# An antibody against a thiamine-binding domain, round by round

We start with an antibody Fv whose heavy-chain and light-chain loops sit against a thiamine-binding protein domain-containing protein from the TACK group. Every structure and outcome here is a computed prediction, and none is a measurement. Residues are numbered sequentially along each chain.

The target is: MVHAEISIYPMGTQSTSASFYIAKSIEAIRGLEGVRHEITPMGTLLEARTLGEIFEAADMMCEAVHNLGVGRVEVVLKVDSRRDKAQSMDDKMGSVKKHLGQDI

Our starting design is: VH: EVKLLESGGGLVQPGGSLKLSCAASGFDVGRGLLNWVRQAPGKGLEWIGEIRAIRGKTNYTPSLKDKFIISRDNAKNTLYLQMIKVRSEDTALYYCVRLTSDYWSLISWGQGTLVTVSA VL: QAVVTQESALTTSPGETVTLTCRSSTGAVADGYYVNWVQEKPDHLFTGLIGGTNYRIPGVPARFSGSLIGDKAALTITGAQTEDEAIYFCALIAPDYIVFGGGTKLTVL

A model of the two together, with the target as the first chain:
Amino acid sequence: MVHAEISIYPMGTQSTSASFYIAKSIEAIRGLEGVRHEITPMGTLLEARTLGEIFEAADMMCEAVHNLGVGRVEVVLKVDSRRDKAQSMDDKMGSVKKHLGQDI
Amino acid sequence: EVKLLESGGGLVQPGGSLKLSCAASGFDVGRGLLNWVRQAPGKGLEWIGEIRAIRGKTNYTPSLKDKFIISRDNAKNTLYLQMIKVRSEDTALYYCVRLTSDYWSLISWGQGTLVTVSA
Amino acid sequence: QAVVTQESALTTSPGETVTLTCRSSTGAVADGYYVNWVQEKPDHLFTGLIGGTNYRIPGVPARFSGSLIGDKAALTITGAQTEDEAIYFCALIAPDYIVFGGGTKLTVL
């Protein structure tokens, strides 16, 4: 599985609220089978079987923001491509919690 | 509420061709991750291939890639399997199967359509 | 592609716990795959039971659970019932393919 975290920054808008643009970007991939997403305070977690699907999901999300009339979008995409172990987004958080201790 | 209904099976002679259909309801085929799977008489399951939502990319079991073409018609909400130069070993029940990315589950199975290849 | 191995047959009794296993020729099942479990009943009726290795598909009885045991995937039926007599397939979800095991015939006597 391939995992990513994507943060999308619309540039030059008159609104300081990014939540509208982020919501629209997530709508672009909602219900799209082959990409799982989870919203976080700092961005959106993505999971797919291949790198290509992660990149296509990111492209769709960015395009949704452009289609709202945003001329410039900055994207931070952190990708973890792992072929030696099947690991879900939940498993990644469980591993960190295990190293921090059970009640944190 | 998701339903998959295969059709187009029947009797076909060796060397012939046949196109199977899978009518979908309850979801959009163009946004779905769909598969063809077959079961020959007295045998287990064999994955034929998939079509993905993103760009309609297809992947096949390597030994089968020259025998089958998977396609879809989003306007008709239908998945297709084109069978090419069939042989007796292609006699099987053919199923369309939906894989959802929510927990990567083979969540919906059709009832199957029978293809019989006989001289 | 991987060769997927399952027990060919198992016998259990009503009320007993039975565990079916699924092994990959490429190594530990958790290394590169999500596991599915599928039930085949007469006549060729297929029903998904478990996806994502341990996720029970909605509508599947709670007696069915999926897990990892060492290098294998496992389907456990806790308190088997006579209607659980069926063939059970595991499927490995890889990046570009899906591969099925040979199936396990479960008999409930």

The heavy-chain loops cover the target loop around L32, E33 and G34 and reach the helix carrying E53 and E56. Heavy-chain W104 lies across target M1, G34, A48 and R49, while light-chain CDR-L1 meets the stretch from target D84 to S88. Each round makes replacements in the best design so far, which we call the parent sequence.

## Round 1

Under heavy-chain L33Y, R98E and W104H with light-chain Y34H, predicted binding is worse. The variant cannot be placed reliably, so we have only the old contacts to go on. Heavy-chain R98 forms a salt bridge with target E33, and glutamate would turn that attraction into repulsion. The other replacements also alter contact residues, so the blame stays shared.

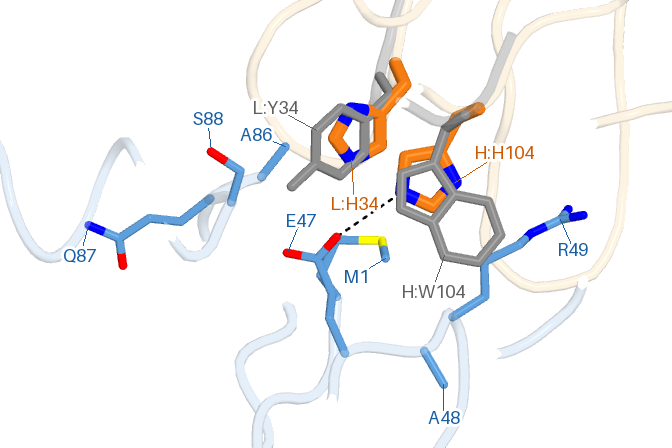
Light-chain Y34H and heavy-chain W104H near target M1, E47, R49 and S88, with old side chains gray, new ones orange and target residues blue. The close-ups each come from a single predicted structure, whose polar contacts are dashed; the text goes by what most predictions agree on, which may be fewer bonds.

## Round 2

Next comes the heavy-chain A53I and L99V variant, and its predicted binding is weaker than the parent sequence's. Its position on the target is uncertain. Heavy-chain A53 rests against target L32, whereas L99 only grazes the target. Isoleucine may need more room than alanine leaves, though we cannot separate the two effects.

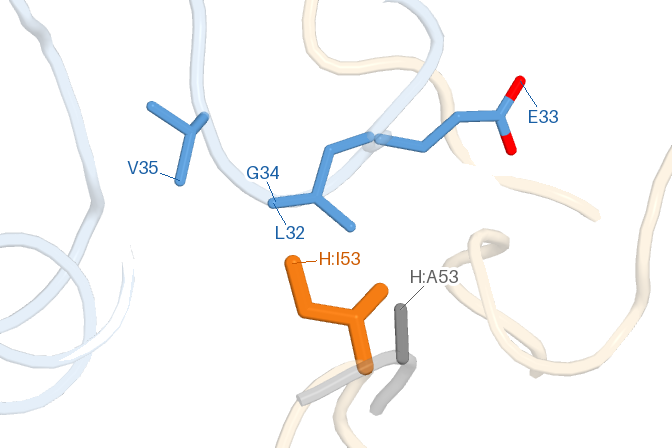
Heavy-chain A53I beside target L32, E33, G34 and V35.

## Round 3

We evaluate heavy-chain L33F alone, and the prediction is unfavorable. In the parent sequence, this leucine touches target E33 and hydrogen-bonds to it through the backbone. With phenylalanine, no dependable arrangement emerges. An aromatic ring may be too bulky here, which would also fit the tyrosine in round 1.

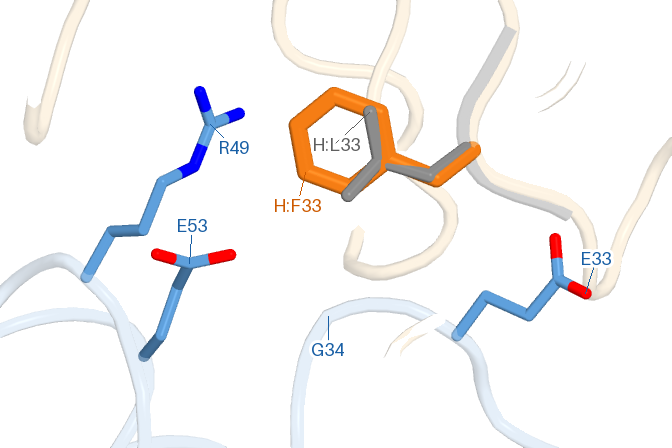
Heavy-chain L33F laid onto the earlier design's pose, near target E33, G34, R49 and E53.

## Round 4

Were the binder to take on heavy-chain T100N and S101G with light-chain Y34S and P95Y, we would expect a loss of binding. Light-chain Y34 touches target M1 and hydrogen-bonds to the backbone of Q87 and S88, a reach serine probably lacks. Glycine also removes the heavy-chain S101 side chain near target G34. Without a trustworthy model of the complex, these remain possibilities.

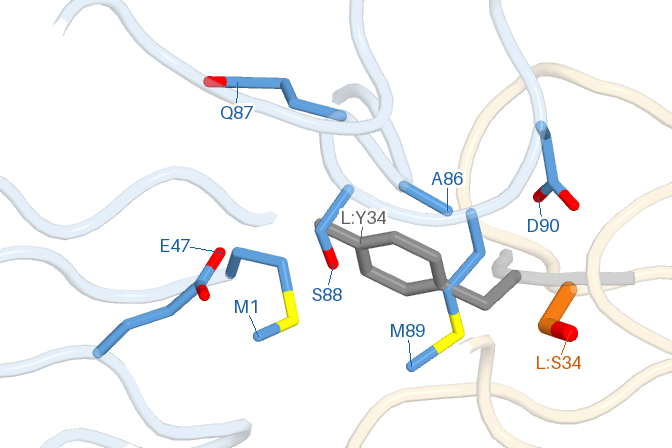
Light-chain Y34S near target M1, E47, Q87 and S88.

## Round 5

Under heavy-chain E50Y, predicted binding is worse. This CDR-H2 glutamate forms a salt bridge with target R49, and the tyrosine variant finds no convincing placement. We can infer that the negative charge matters, although the ring's bulk could also contribute.

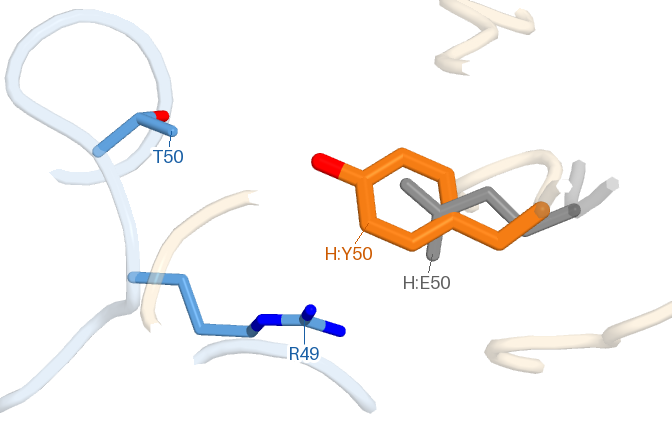
Heavy-chain E50Y beside target R49 and T50.

## Round 6

Now we take heavy-chain W104H by itself, and its modelled binding is weaker than the parent sequence's. The tryptophan covers a broad patch around target G34 and R49 and hydrogen-bonds to E47. Histidine can hydrogen-bond too, yet the complex becomes uncertain. Its smaller ring probably cannot span the same surface.

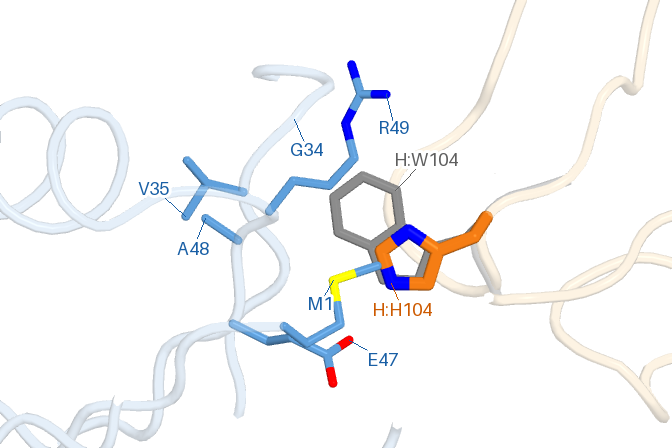
Heavy-chain W104H laid onto the earlier design's pose, near target M1, G34, E47, A48 and R49.

## Round 7

We evaluate heavy-chain L33D, and the prediction is strongly favorable. Aspartate still touches target E33, though this model lacks the earlier backbone hydrogen bond. Nearby, heavy-chain R52 shifts its close contact from target E53 to R49, heavy-chain I54 gains target G34, and heavy-chain S101 gains target R36.

A compact acid may let these loops settle where larger, oily side chains do not, and may offset the positive charge of target R49. The contacts alone do not explain so large a gain. L33D enters the parent sequence.

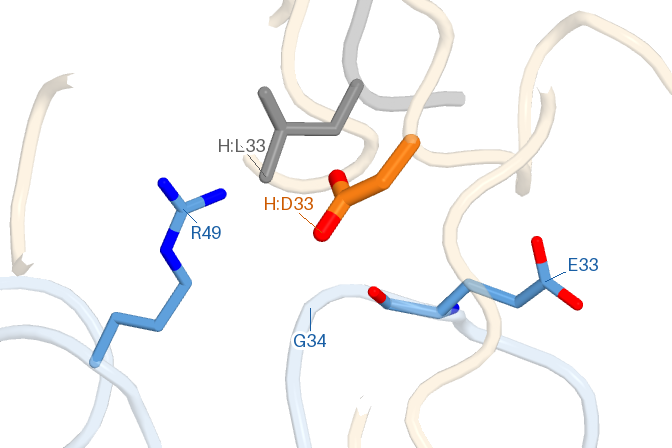
Heavy-chain L33D near target E33, G34 and R49.

## Round 8

Were we to add heavy-chain E50L and R52K, the predicted result would be a large loss of binding. Heavy-chain E50 pairs with target R49, while heavy-chain R52 pairs with target E53 and lies close to R49 despite their like charges. Leucine cannot form a salt bridge, and lysine lacks arginine's broad, flat tip. No reliable complex results, plausibly because this charge network is disturbed.

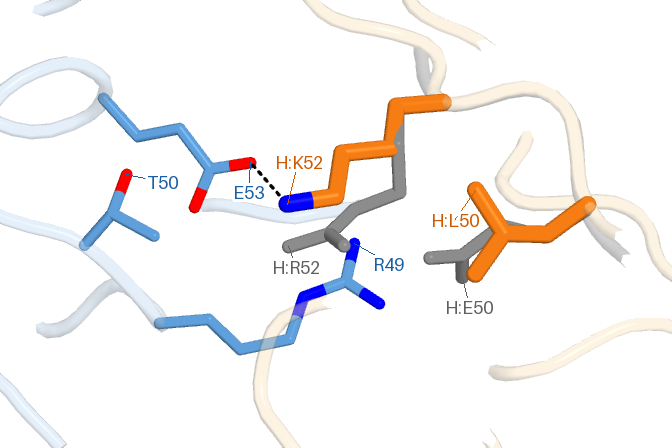
Heavy-chain R52K and E50L near target R49, T50 and E53.

## Round 9

Under heavy-chain S101D and Y103I with light-chain T26E and G27L, predicted binding is worse. Heavy-chain D101 keeps serine's hydrogen bond to the target V35 backbone and adds one to G34. But heavy-chain position 103 loses contact with target R36, and heavy-chain I54 lets go of target G34. Neither light-chain position touches the target consistently, before or after. An added hydrogen bond does not guarantee a better design.

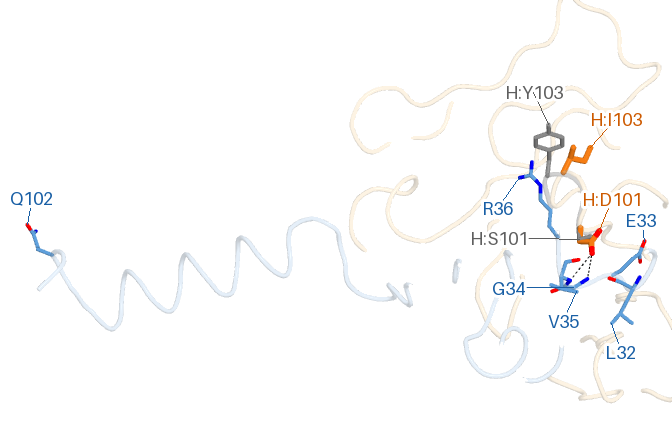
Heavy-chain S101D and Y103I near target G34, V35 and R36.

## Round 10

Here the variant is heavy-chain R55K with light-chain P95R, and its predicted binding is stronger than the parent sequence's. Lysine preserves the salt bridge to target E56. In CDR-L3, arginine trades a backbone hydrogen bond to target R49 for contact with T50, while approaching the like-charged target R83. The new contact may help, but the reason for the gain is unclear. We carry both replacements forward.

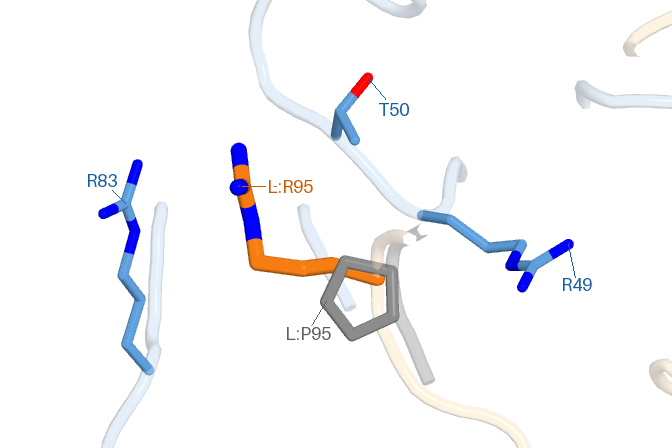
Light-chain P95R near target R49, T50 and R83.

## Round 11

We evaluate heavy-chain L99F with light-chain R95G, and the computed verdict is unfavorable. Phenylalanine now lies against target R49, which leucine only brushed. Glycine restores the backbone hydrogen bond to R49 but gives up target T50. Elsewhere, CDR-H3 gains contacts, while heavy-chain R31 and D33 lose hydrogen bonds to target A28 and E33, respectively. Those losses may outweigh the gains.

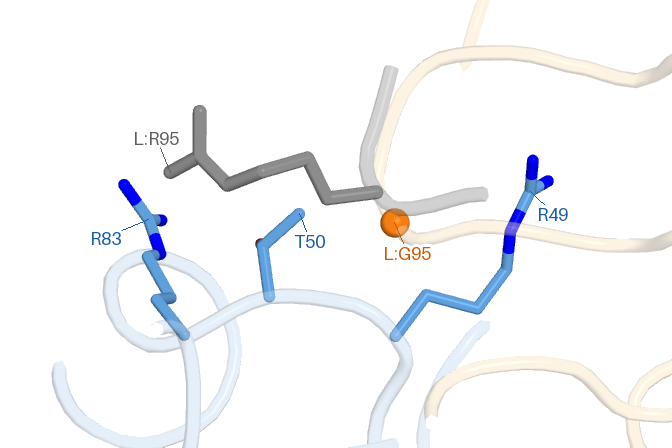
Light-chain R95G near target R49, T50 and R83.

## Round 12

Were the binder to take on heavy-chain A53R, we would expect a large loss of binding. Alanine now sits against target E33, so a positive charge might look attractive. Yet the arginine variant cannot be positioned with confidence. This replacement stands alone, and it suggests the site has too little room for a long side chain.

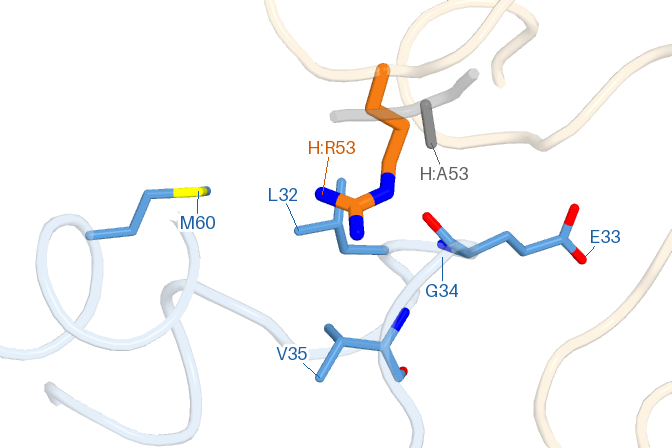
Heavy-chain A53R laid onto the earlier design's pose, near target L32, E33, V35 and M60.

## Round 13

Under heavy-chain A53L and light-chain D96P, predicted binding is far worse, and the placement is again unreliable. Leucine adds bulk where alanine meets target E33, consistent with crowding. However, proline could also distort CDR-L3, even though light-chain D96 only skims target R49.

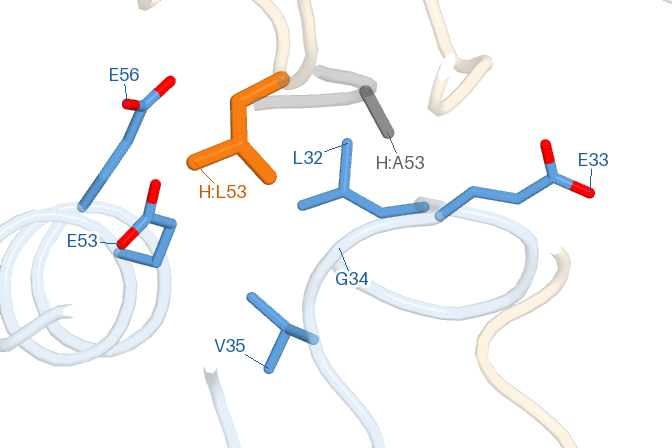
Heavy-chain A53L near target L32, E33, G34 and V35.

## Round 14

We turn to heavy-chain S101N with light-chain D31I, whose predicted binding is on par with the parent sequence's. Asparagine keeps the hydrogen bond to the target V35 backbone and adds one to L32. Isoleucine settles against target D84, but light-chain A30 and Y34 lose their hold on target A86. The effects may cancel, and the parent sequence stays.

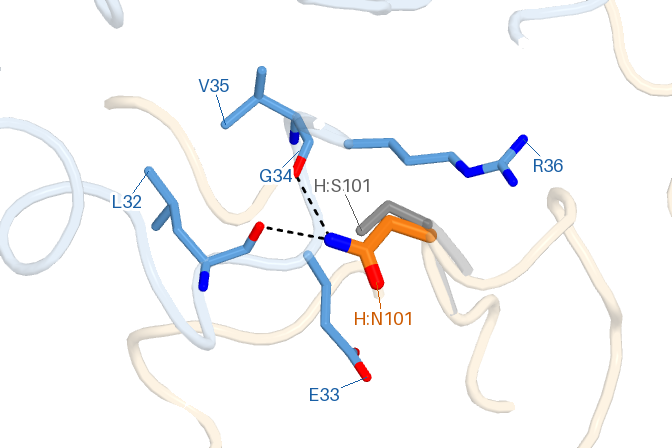
Heavy-chain S101N along target L32 to R36.

## Round 15

We evaluate heavy-chain A53V and I54D, and the prediction is strongly unfavorable. Valine touches target L32 in place of E33. Heavy-chain I54 nestles among target L32, G34, V35, E53 and E56, whereas aspartate touches only G52 and sits near the like-charged E56. Heavy-chain K55 loses its salt bridge to target E56, although heavy-chain D33 gains one to target R49. Charging this hydrophobic position is a plausible cause, and valine may contribute.

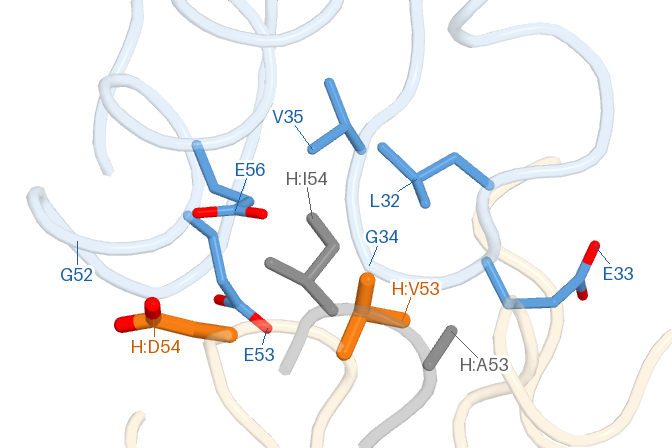
Heavy-chain I54D and A53V near target L32, V35, G52, E53 and E56.

## Round 16

Were we to introduce heavy-chain D33P, A53E and R98K with light-chain Y97K, predicted binding would fall sharply. All three heavy-chain positions touch target E33. Proline cannot donate a backbone hydrogen bond, glutamate brings bulk and like charge, and lysine changes the geometry of a salt bridge. Light-chain Y97 bonds to target R49 through its backbone. With no credible arrangement to inspect, we cannot single out a cause.

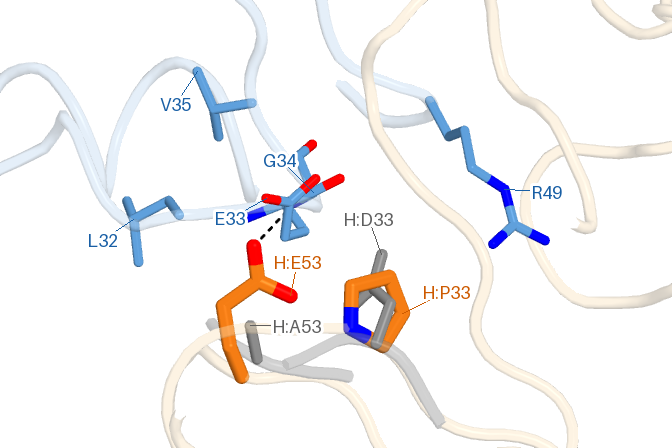
Heavy-chain A53E and D33P near target L32, E33, G34 and R49.

## Round 17

Under heavy-chain G32L, T100S and D102S with light-chain Y34L, predicted binding is better. Heavy-chain L32 rests on target E33, which glycine only grazed, while the two serines make little or no contact. Light-chain L34 touches target M1 and A86 but gives up tyrosine's hydrogen bonds to E47 and S88.

Heavy-chain F27 also reaches target G31, and heavy-chain D33 gains a salt bridge to target R49 while nearing the like-charged E53. CDR-H3 loosens around target V35 and R36. A closer CDR-H1 fit may account for the gain, but no replacement is isolated. We keep all four.

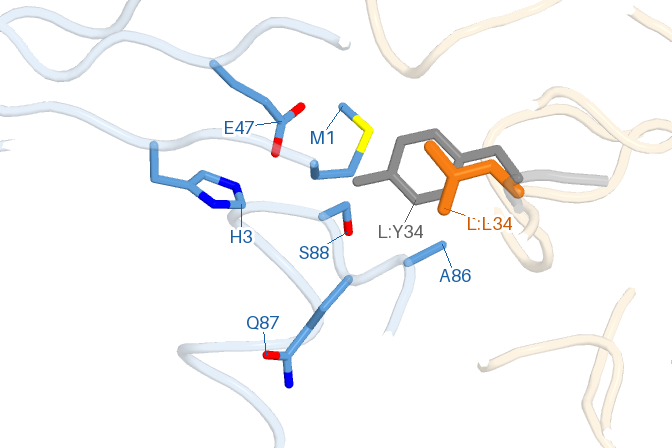
Light-chain Y34L near target M1, E47, A86 and S88.

## What this target wants

Round 17 gives our best design, with a confidently modelled interface and far better predicted binding than the start. It carries heavy-chain G32L, L33D, R55K, T100S and D102S with light-chain Y34L and P95R.

Its sequence is: VH: EVKLLESGGGLVQPGGSLKLSCAASGFDVGRLDLNWVRQAPGKGLEWIGEIRAIKGKTNYTPSLKDKFIISRDNAKNTLYLQMIKVRSEDTALYYCVRLSSSYWSLISWGQGTLVTVSA VL: QAVVTQESALTTSPGETVTLTCRSSTGAVADGYLVNWVQEKPDHLFTGLIGGTNYRIPGVPARFSGSLIGDKAALTITGAQTEDEAIYFCALIARDYIVFGGGTKLTVL

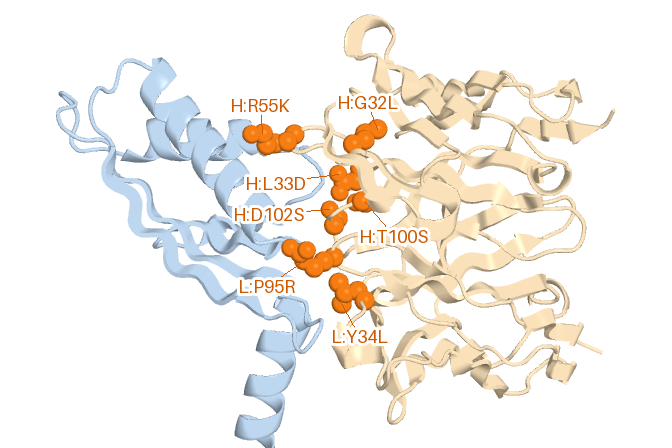
The whole final complex, with the target pale blue, the binder pale orange and side chains that differ from the start as orange spheres.

The predictions favor a close fit around target E33 and acidic partners for target R49. Heavy-chain R31 and D33 hydrogen-bond to target E33 through their backbones, and heavy-chain R98 supplies a salt bridge. Heavy-chain D33 and E50 pair with target R49, and that compact aspartate at 33 is the clearest single gain.

Along the target helix, the favored design has positive heavy-chain residues at 52 and 55 facing target E53 and E56, with a small alanine at 53 and a hydrophobic isoleucine at 54. Heavy-chain 104 appears to need tryptophan's broad ring. Leucines at heavy-chain 32 and light-chain 34, and arginine at light-chain 95, are supported only in combination.

The predictions advise against an aromatic ring at heavy-chain 33, losing the acid at 50, adding bulk at 53 or shrinking the ring at 104. Less directly, they disfavor negative charge at heavy-chain 54 and 98, where the target is already acidic.